Designing a minibinder for a bacterial PIN domain-containing protein

Target sequence: MGTVRKVVIVFLDANILFSAALGGESFSLLWDLAQQGKIILLSSPYCMIEARRNIERKRPQALSNFEEKLSGVHSVVSRITMNFQSDLNDKDRPVFDDAIAAGVDVLLTGDVRHFGLLRKRSDLPLRVMSLRTFLLHE

Starting binder, 63 residues: NYSFDDKEAQRRVRALIRRFRRKKKLTKSQEQVMRIIFQKRLERTGSIEKALENVVNVFGVAQ

The target site combines a nonpolar surface (Val4, Val7, Ile9, Ile40, Val76 and Ala102) with polar or charged neighbours, including Arg5, His74, Arg79 and Asp105. The starting binder meets it with its second and third helices. All structures and outcomes here are computed, not measured, with each change judged by how the predicted interface rates. Replacements are always in the binder, and each trial is compared with the baseline, the best design so far.

Trial 1. Binder Gln30 grazes target His74, Val33 rests on target Ile40 and His74, and Asn54 hydrogen-bonds to the backbone of target Ala102. What does Q30L + V33H + N54W do? Result: The variant ranks worse and is dropped. It has no reliable pose, so any explanation is tentative. A polar histidine may suit target Ile40 poorly, or tryptophan may be too bulky beside target Ala102.

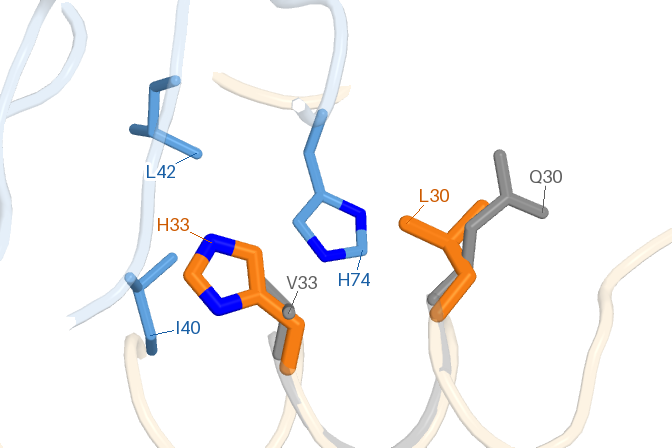
V33H and Q30L laid onto the baseline pose near target Ile40, Leu42 and His74, with old side chains gray, new ones orange and target residues blue. Here and below, any dashes link polar atoms that lie close in one sampled model; the discussion ignores those that don't recur across predictions.

Trial 2. Binder Ile36 lies against target Val7 and Ile40, and Asn54 bonds to target Ala102. Binder Val58 contacts target Val76 and Ala102 and makes a backbone hydrogen bond with target Val77. How does I36F + N54Q + V58M fare? Result: It scores far below the baseline and is discarded. No dependable pose emerges. All three side chains grow longer or larger, so crowding is plausible.

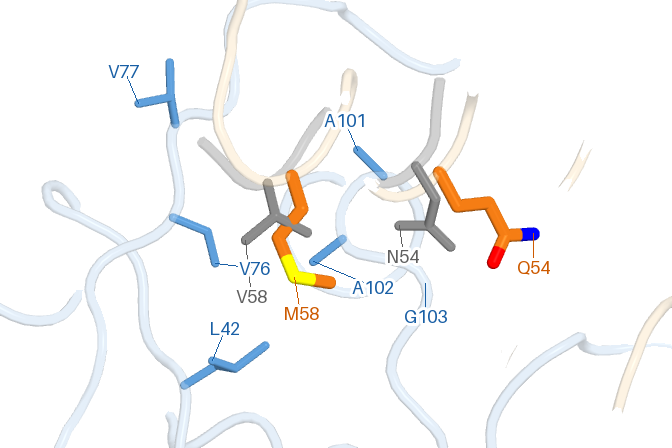
V58M and N54Q near target Val76, Val77 and Ala102.

Trial 3. Binder Gln32 has no lasting target contact, while Gln39 leans on target Val4. What follows from Q32R + Q39Y? Result: The pair ranks better and becomes the baseline. Arg32 hydrogen-bonds to the backbone of target Gly37, and Tyr39 covers target Met1 as well as Val4. Both the longer polar arm and the broad ring could contribute.

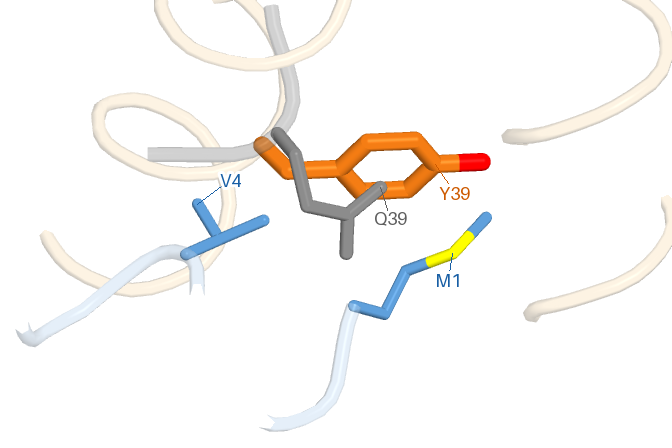
Q39Y beside target Met1 and Val4.

Trial 4. Binder Tyr39 covers target Met1 and Val4, and Phe59 brushes target His74 and Val77. What is the effect of Y39N + F59N? Result: This ranks far worse, and both rings stay. Neither asparagine keeps a steady contact, and the binder shifts. Its Glu43 loses a salt bridge to target Arg5, while its Val58 loses target Val76 and the backbone bond to Val77. Short polar side chains probably cannot supply the packing that steadies the pose.

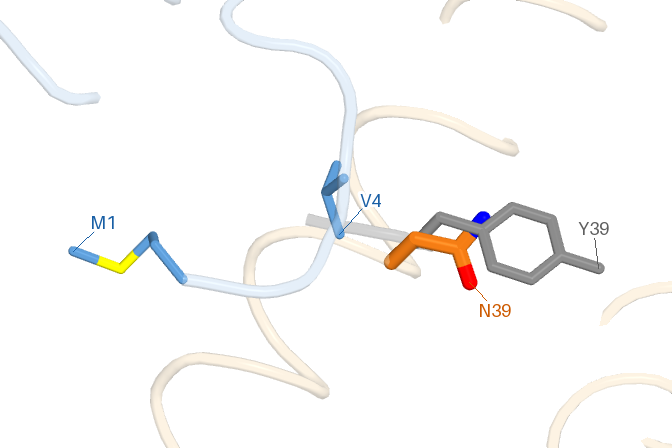
Y39N beside target Met1 and Val4.

Trial 5. Binder Lys40 lies along target Val4 and Ile9, bonds to the Val7 backbone and forms a salt bridge with Asp105. Binder Glu43 pairs with target Arg5, Ile37 skims target Ile9, and Val56 has no steady partner. Where does I37V + K40G + E43N + V56L rank? Result: Far below the baseline, so it is rejected. The complex cannot be modelled with confidence. Removing both charged partners is a likely cause, and glycine also tends to destabilize helices.

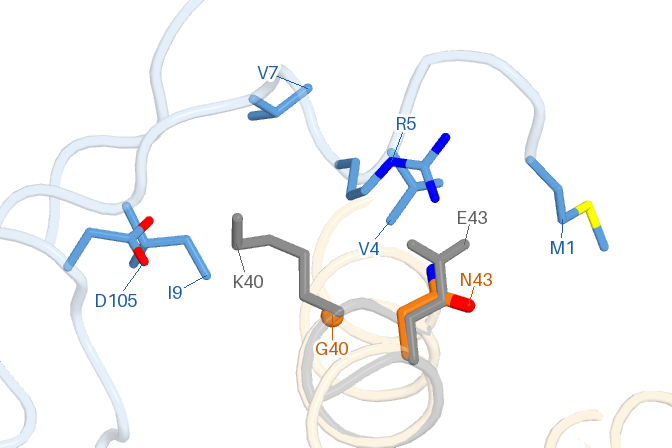
K40G and E43N laid onto the baseline pose near target Arg5, Val7, Ile9 and Asp105.

Trial 6. Binder Asn57 now hydrogen-bonds to the backbone of target Ala101, and Val58 sits against target Val76 and Ala102. What happens with N57F + V58A? Result: The design ranks worse and is set aside. Phe57 loses the hydrogen bond and only grazes target Val77, Arg79 and Ala101. Ala58 keeps its backbone bond and target Ala102 but no longer reaches Val76. Binder Tyr39 also leaves target Val4. The new ring apparently fails to repay these losses.

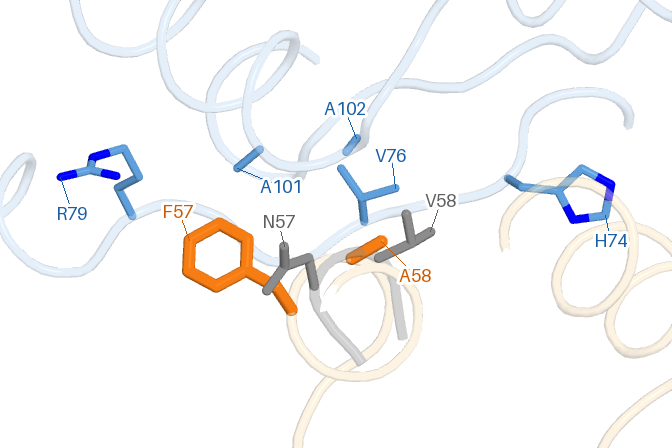
V58A and N57F near target Val76, Arg79, Ala101 and Ala102.

Trial 7. Binder Ile37 lightly touches target Ile9, and Gly60 lightly touches target Val77. Binder Lys40 combines packing with bonds to target Val7 and Asp105. How does I37F + K40W + G60Y compare? Result: It scores far below the baseline and goes no further. No trustworthy pose is found. Tryptophan cannot form the salt bridge, and three new aromatic side chains may not fit.

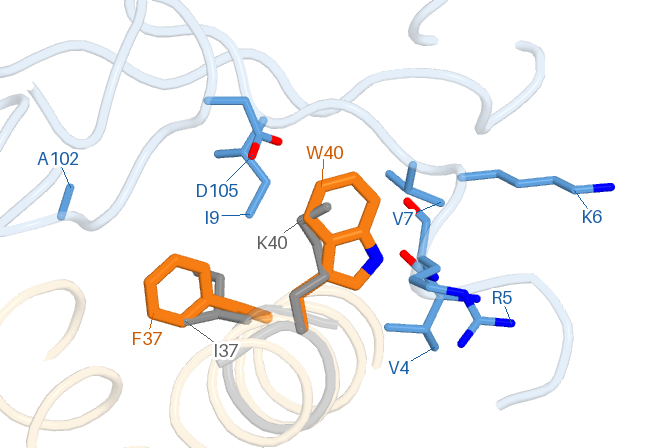
K40W and I37F laid onto the baseline pose near target Val7, Ile9 and Asp105.

Trial 8. Binder Val33 rests on target Ile40, while Ile37 only just meets target Ile9. What comes of V33I + I37L? Result: The variant scores above the baseline and replaces it. Ile33 contacts target His74 as well as Ile40, and Leu37 settles against target Ile9. These modest changes of size and branching probably fit the nonpolar surface more closely.

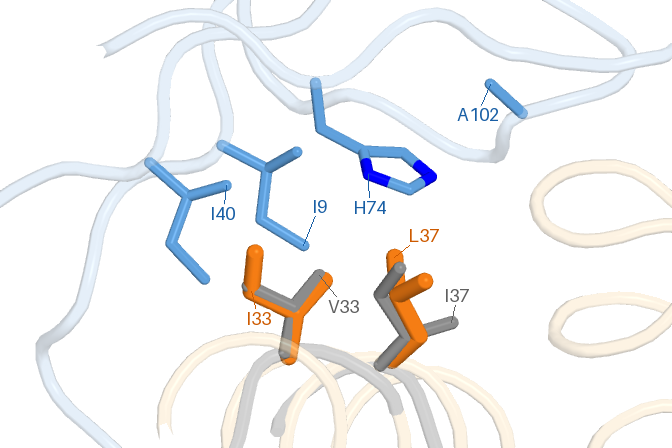
V33I and I37L near target Ile9, Ile40 and His74.

Trial 9. Binder Ile33 spans target Ile40 and His74, and Ala62 lies in a loop without steady target contact. What does I33V + A62P do? Result: The two designs rank about level, and the baseline stays. Val33 keeps target Ile40 but gives up His74, and Pro62 finds no partner. Unless proline masks a loss, this suggests that Leu37 supplied more of the previous gain.

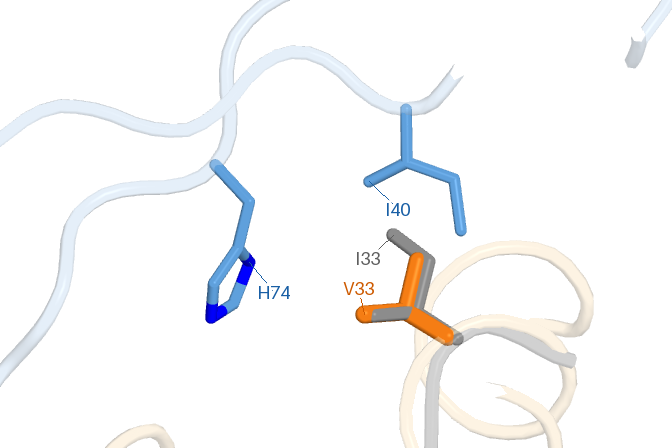
I33V beside target Ile40 and His74.

Trial 10. Binder Arg19 and Lys24 have no regular target contacts, and Arg41 skims target Ile100, Ala101 and Gly103. How does R19A + K24R + R41Q rank? Result: The ranking is essentially unchanged, and nothing is adopted. None of the new residues holds a target contact, and the old ones probably contributed little.

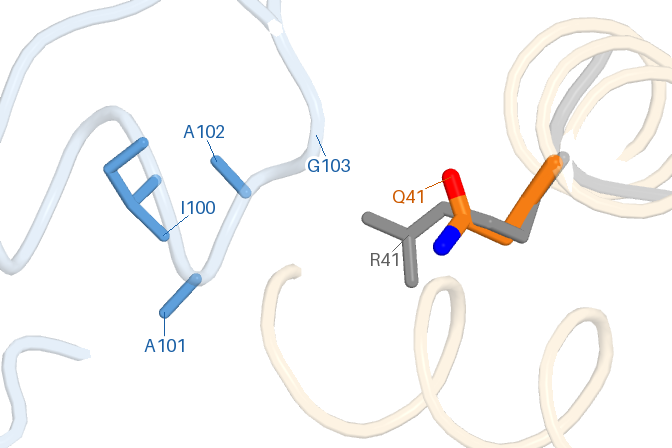
R41Q near target Ile100, Ala101 and Gly103.

Trial 11. Binder Lys40 engages target Val7, Ile9 and Asp105, Arg44 grazes target Pro125, and Asn57 bonds to target Ala101. What follows from K40E + R44F + N57H? Result: The combination ranks far worse and is abandoned. Its pose is too uncertain to interpret. Glutamate would put a negative charge beside target Asp105, a plausible penalty, though the other replacements may share the blame.

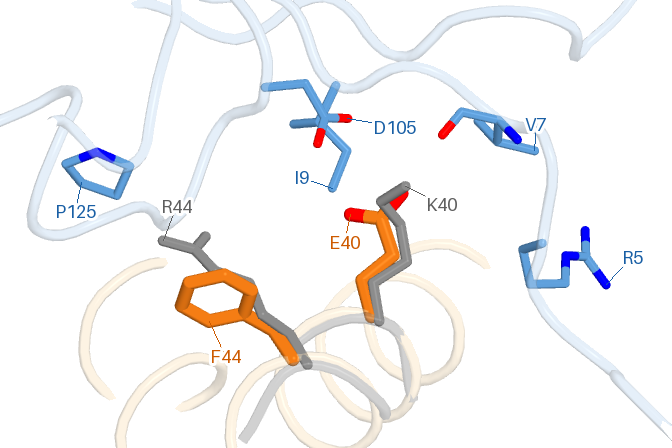
K40E and R44F laid onto the baseline pose near target Val7, Ile9, Asp105 and Pro125.

Trial 12. Binder Gln30 brushes target His74, Ile36 sits on target Val7, Ile9 and Ile40, and Ala62 has no steady partner. What is the effect of Q30E + I36V + A62P? Result: It ranks better, and all three are carried forward. Val36 keeps the old contacts and adds target Val4, while Glu30 and Pro62 make no lasting contact. The smaller side chain may let the helix seat more snugly, though it is not tested alone.

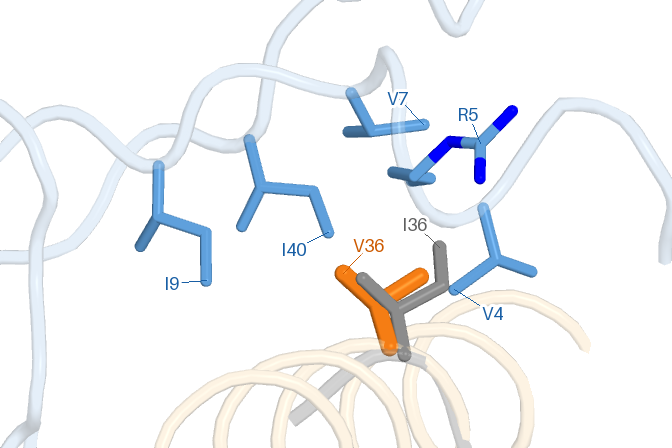
I36V among target Val4, Val7, Ile9 and Ile40.

Trial 13. Binder Val36 touches target Val4, Val7, Ile9 and Ile40, and Glu43 lies against target Arg5. How does V36M + E43W fare? Result: It scores far below the baseline, which stands. Met36 loses target Ile9, and binder Asn57 loses a contact with target Ile80. Trp43 still meets target Arg5 but offers no opposite charge. As with Phe36 earlier, extra bulk at position 36 may fit badly.

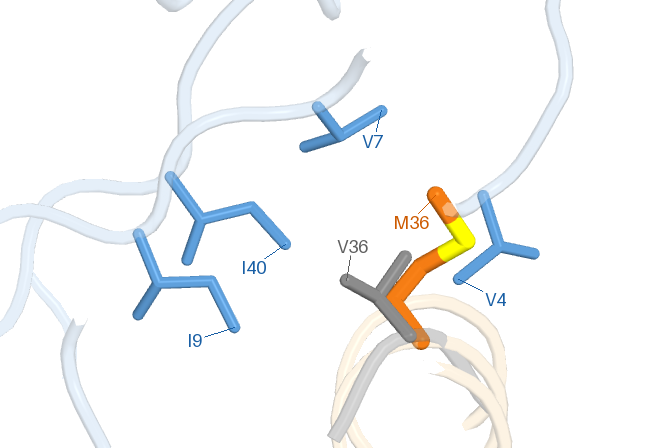
V36M among target Val4, Val7, Ile9 and Ile40.

Trial 14. Binder Tyr39 rests on target Val4, and Val58 on target Val76 and Ala102. Binder Arg41 and Asn54 both graze the target around Ala101 and Gly103. What happens with Y39H + R41L + N54L + V58A? Result: This set ranks far worse and is not kept. The pose moves: His39 loses target Val4, Ala58 loses target Ala102, and Leu54 makes only glancing contacts. Binder Arg32, Val36 and Lys40 also shed contacts. New packing by Leu41 on target Ala102 and Gly103, and by Leu37 on target Ile9, seems insufficient to compensate.

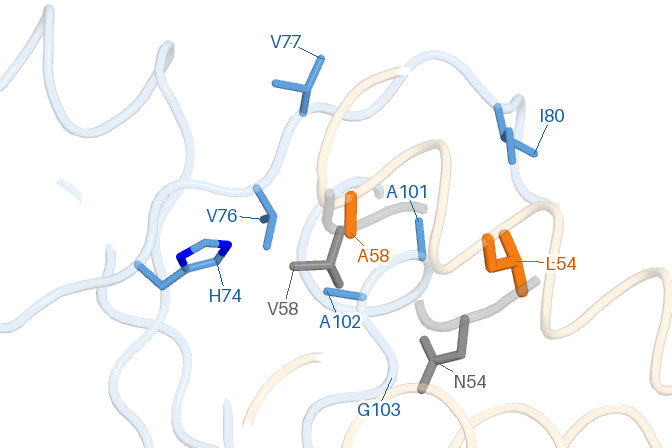
V58A and N54L near target Val76, Ile80, Ala101 and Ala102.

Trial 15. Binder Asp6 has no steady partner, Glu43 lies against target Arg5, and Arg41 and Asn54 skim the target near Ala101 and Gly103. Where does D6E + R41Q + E43D + N54V rank? Result: Above the baseline, so all four are adopted. Glu6 and Asp43 both form salt bridges with target Arg5, which binder Tyr39 and Lys40 now also touch. Val54 nestles against target Ala102, Gln41 just brushes target Gly103, and binder Asn57 leaves target Ile80. Charge pairing and compact packing may both help, while R41Q featured in an earlier tie and probably matters less.

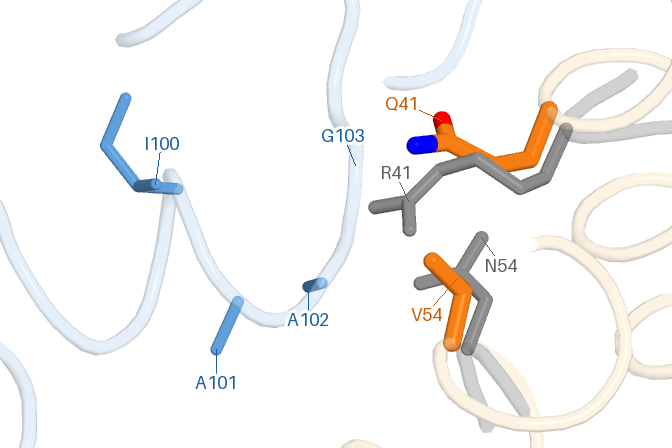
N54V and R41Q near target Ala101, Ala102 and Gly103.

Trial 16. Binder Phe4 grazes target Arg5, and Tyr39 covers target Met1, Val4 and Arg5. What does F4Y + Y39R do? Result: It scores about even with the baseline, which is retained. Tyr4 has no steady contact. Arg39 keeps target Val4 and Arg5 but brings like charges together, and binder Glu6 and Lys40 lose their side-chain contacts with target Arg5. The contacts do not fully explain the tie, though arginine's long arm may stand in for the ring.

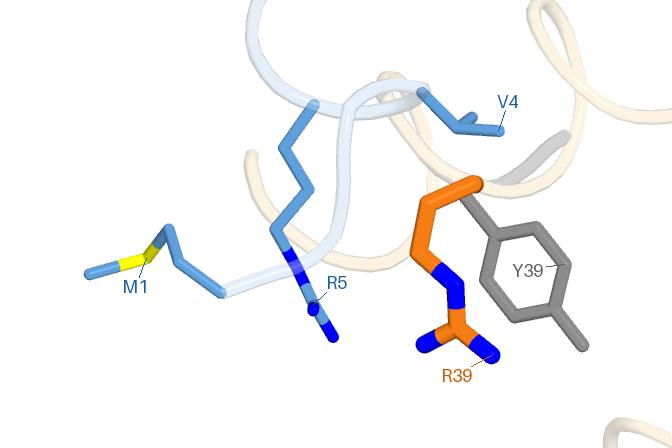
Y39R beside target Met1, Val4 and Arg5.

The best design is the one from trial 15. It ranks far better than the start and has a confidently predicted interface.

Final binder: NYSFDEKEAQRRVRALIRRFRRKKKLTKSEERIMRVLFYKQLDRTGSIEKALEVVVNVFGVPQ

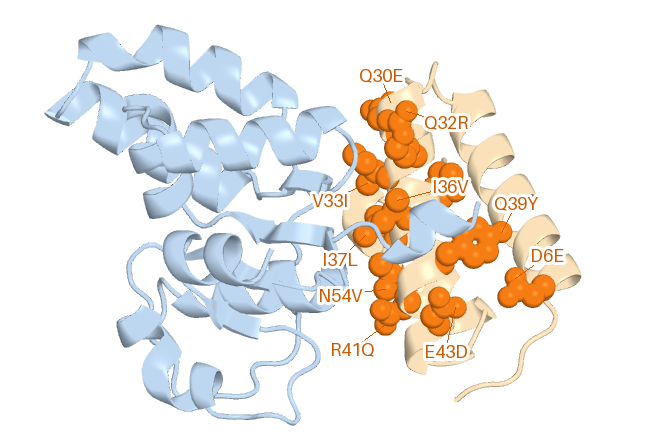
The whole final complex, with the target pale blue, the binder pale orange and side chains that differ from the start shown as orange spheres.

Because replacements come in groups, the lessons for individual positions are inferences. On the binder's second helix, the predictions favor compact aliphatic side chains over target Val7, Ile9 and Ile40: isoleucine or valine at 33, valine at 36 and leucine at 37. Position 39 does well with a side chain that covers target Val4, such as tyrosine or arginine. The favored charges are binder Lys40 and Arg44 facing target Asp105, and binder Glu6 and Asp43 facing target Arg5.

On the third helix, the predictions favor valine at 54 and 58 against target Ala102, with Val58 also reaching target Val76 and bonding to the Val77 backbone. Binder Asn57 supplies a hydrogen bond to target Ala101, and Phe59 rests on target His74. They argue against losing Lys40, adding bulk at 36 or 54, placing asparagine or histidine at 39, and exchanging Val58 for alanine or methionine.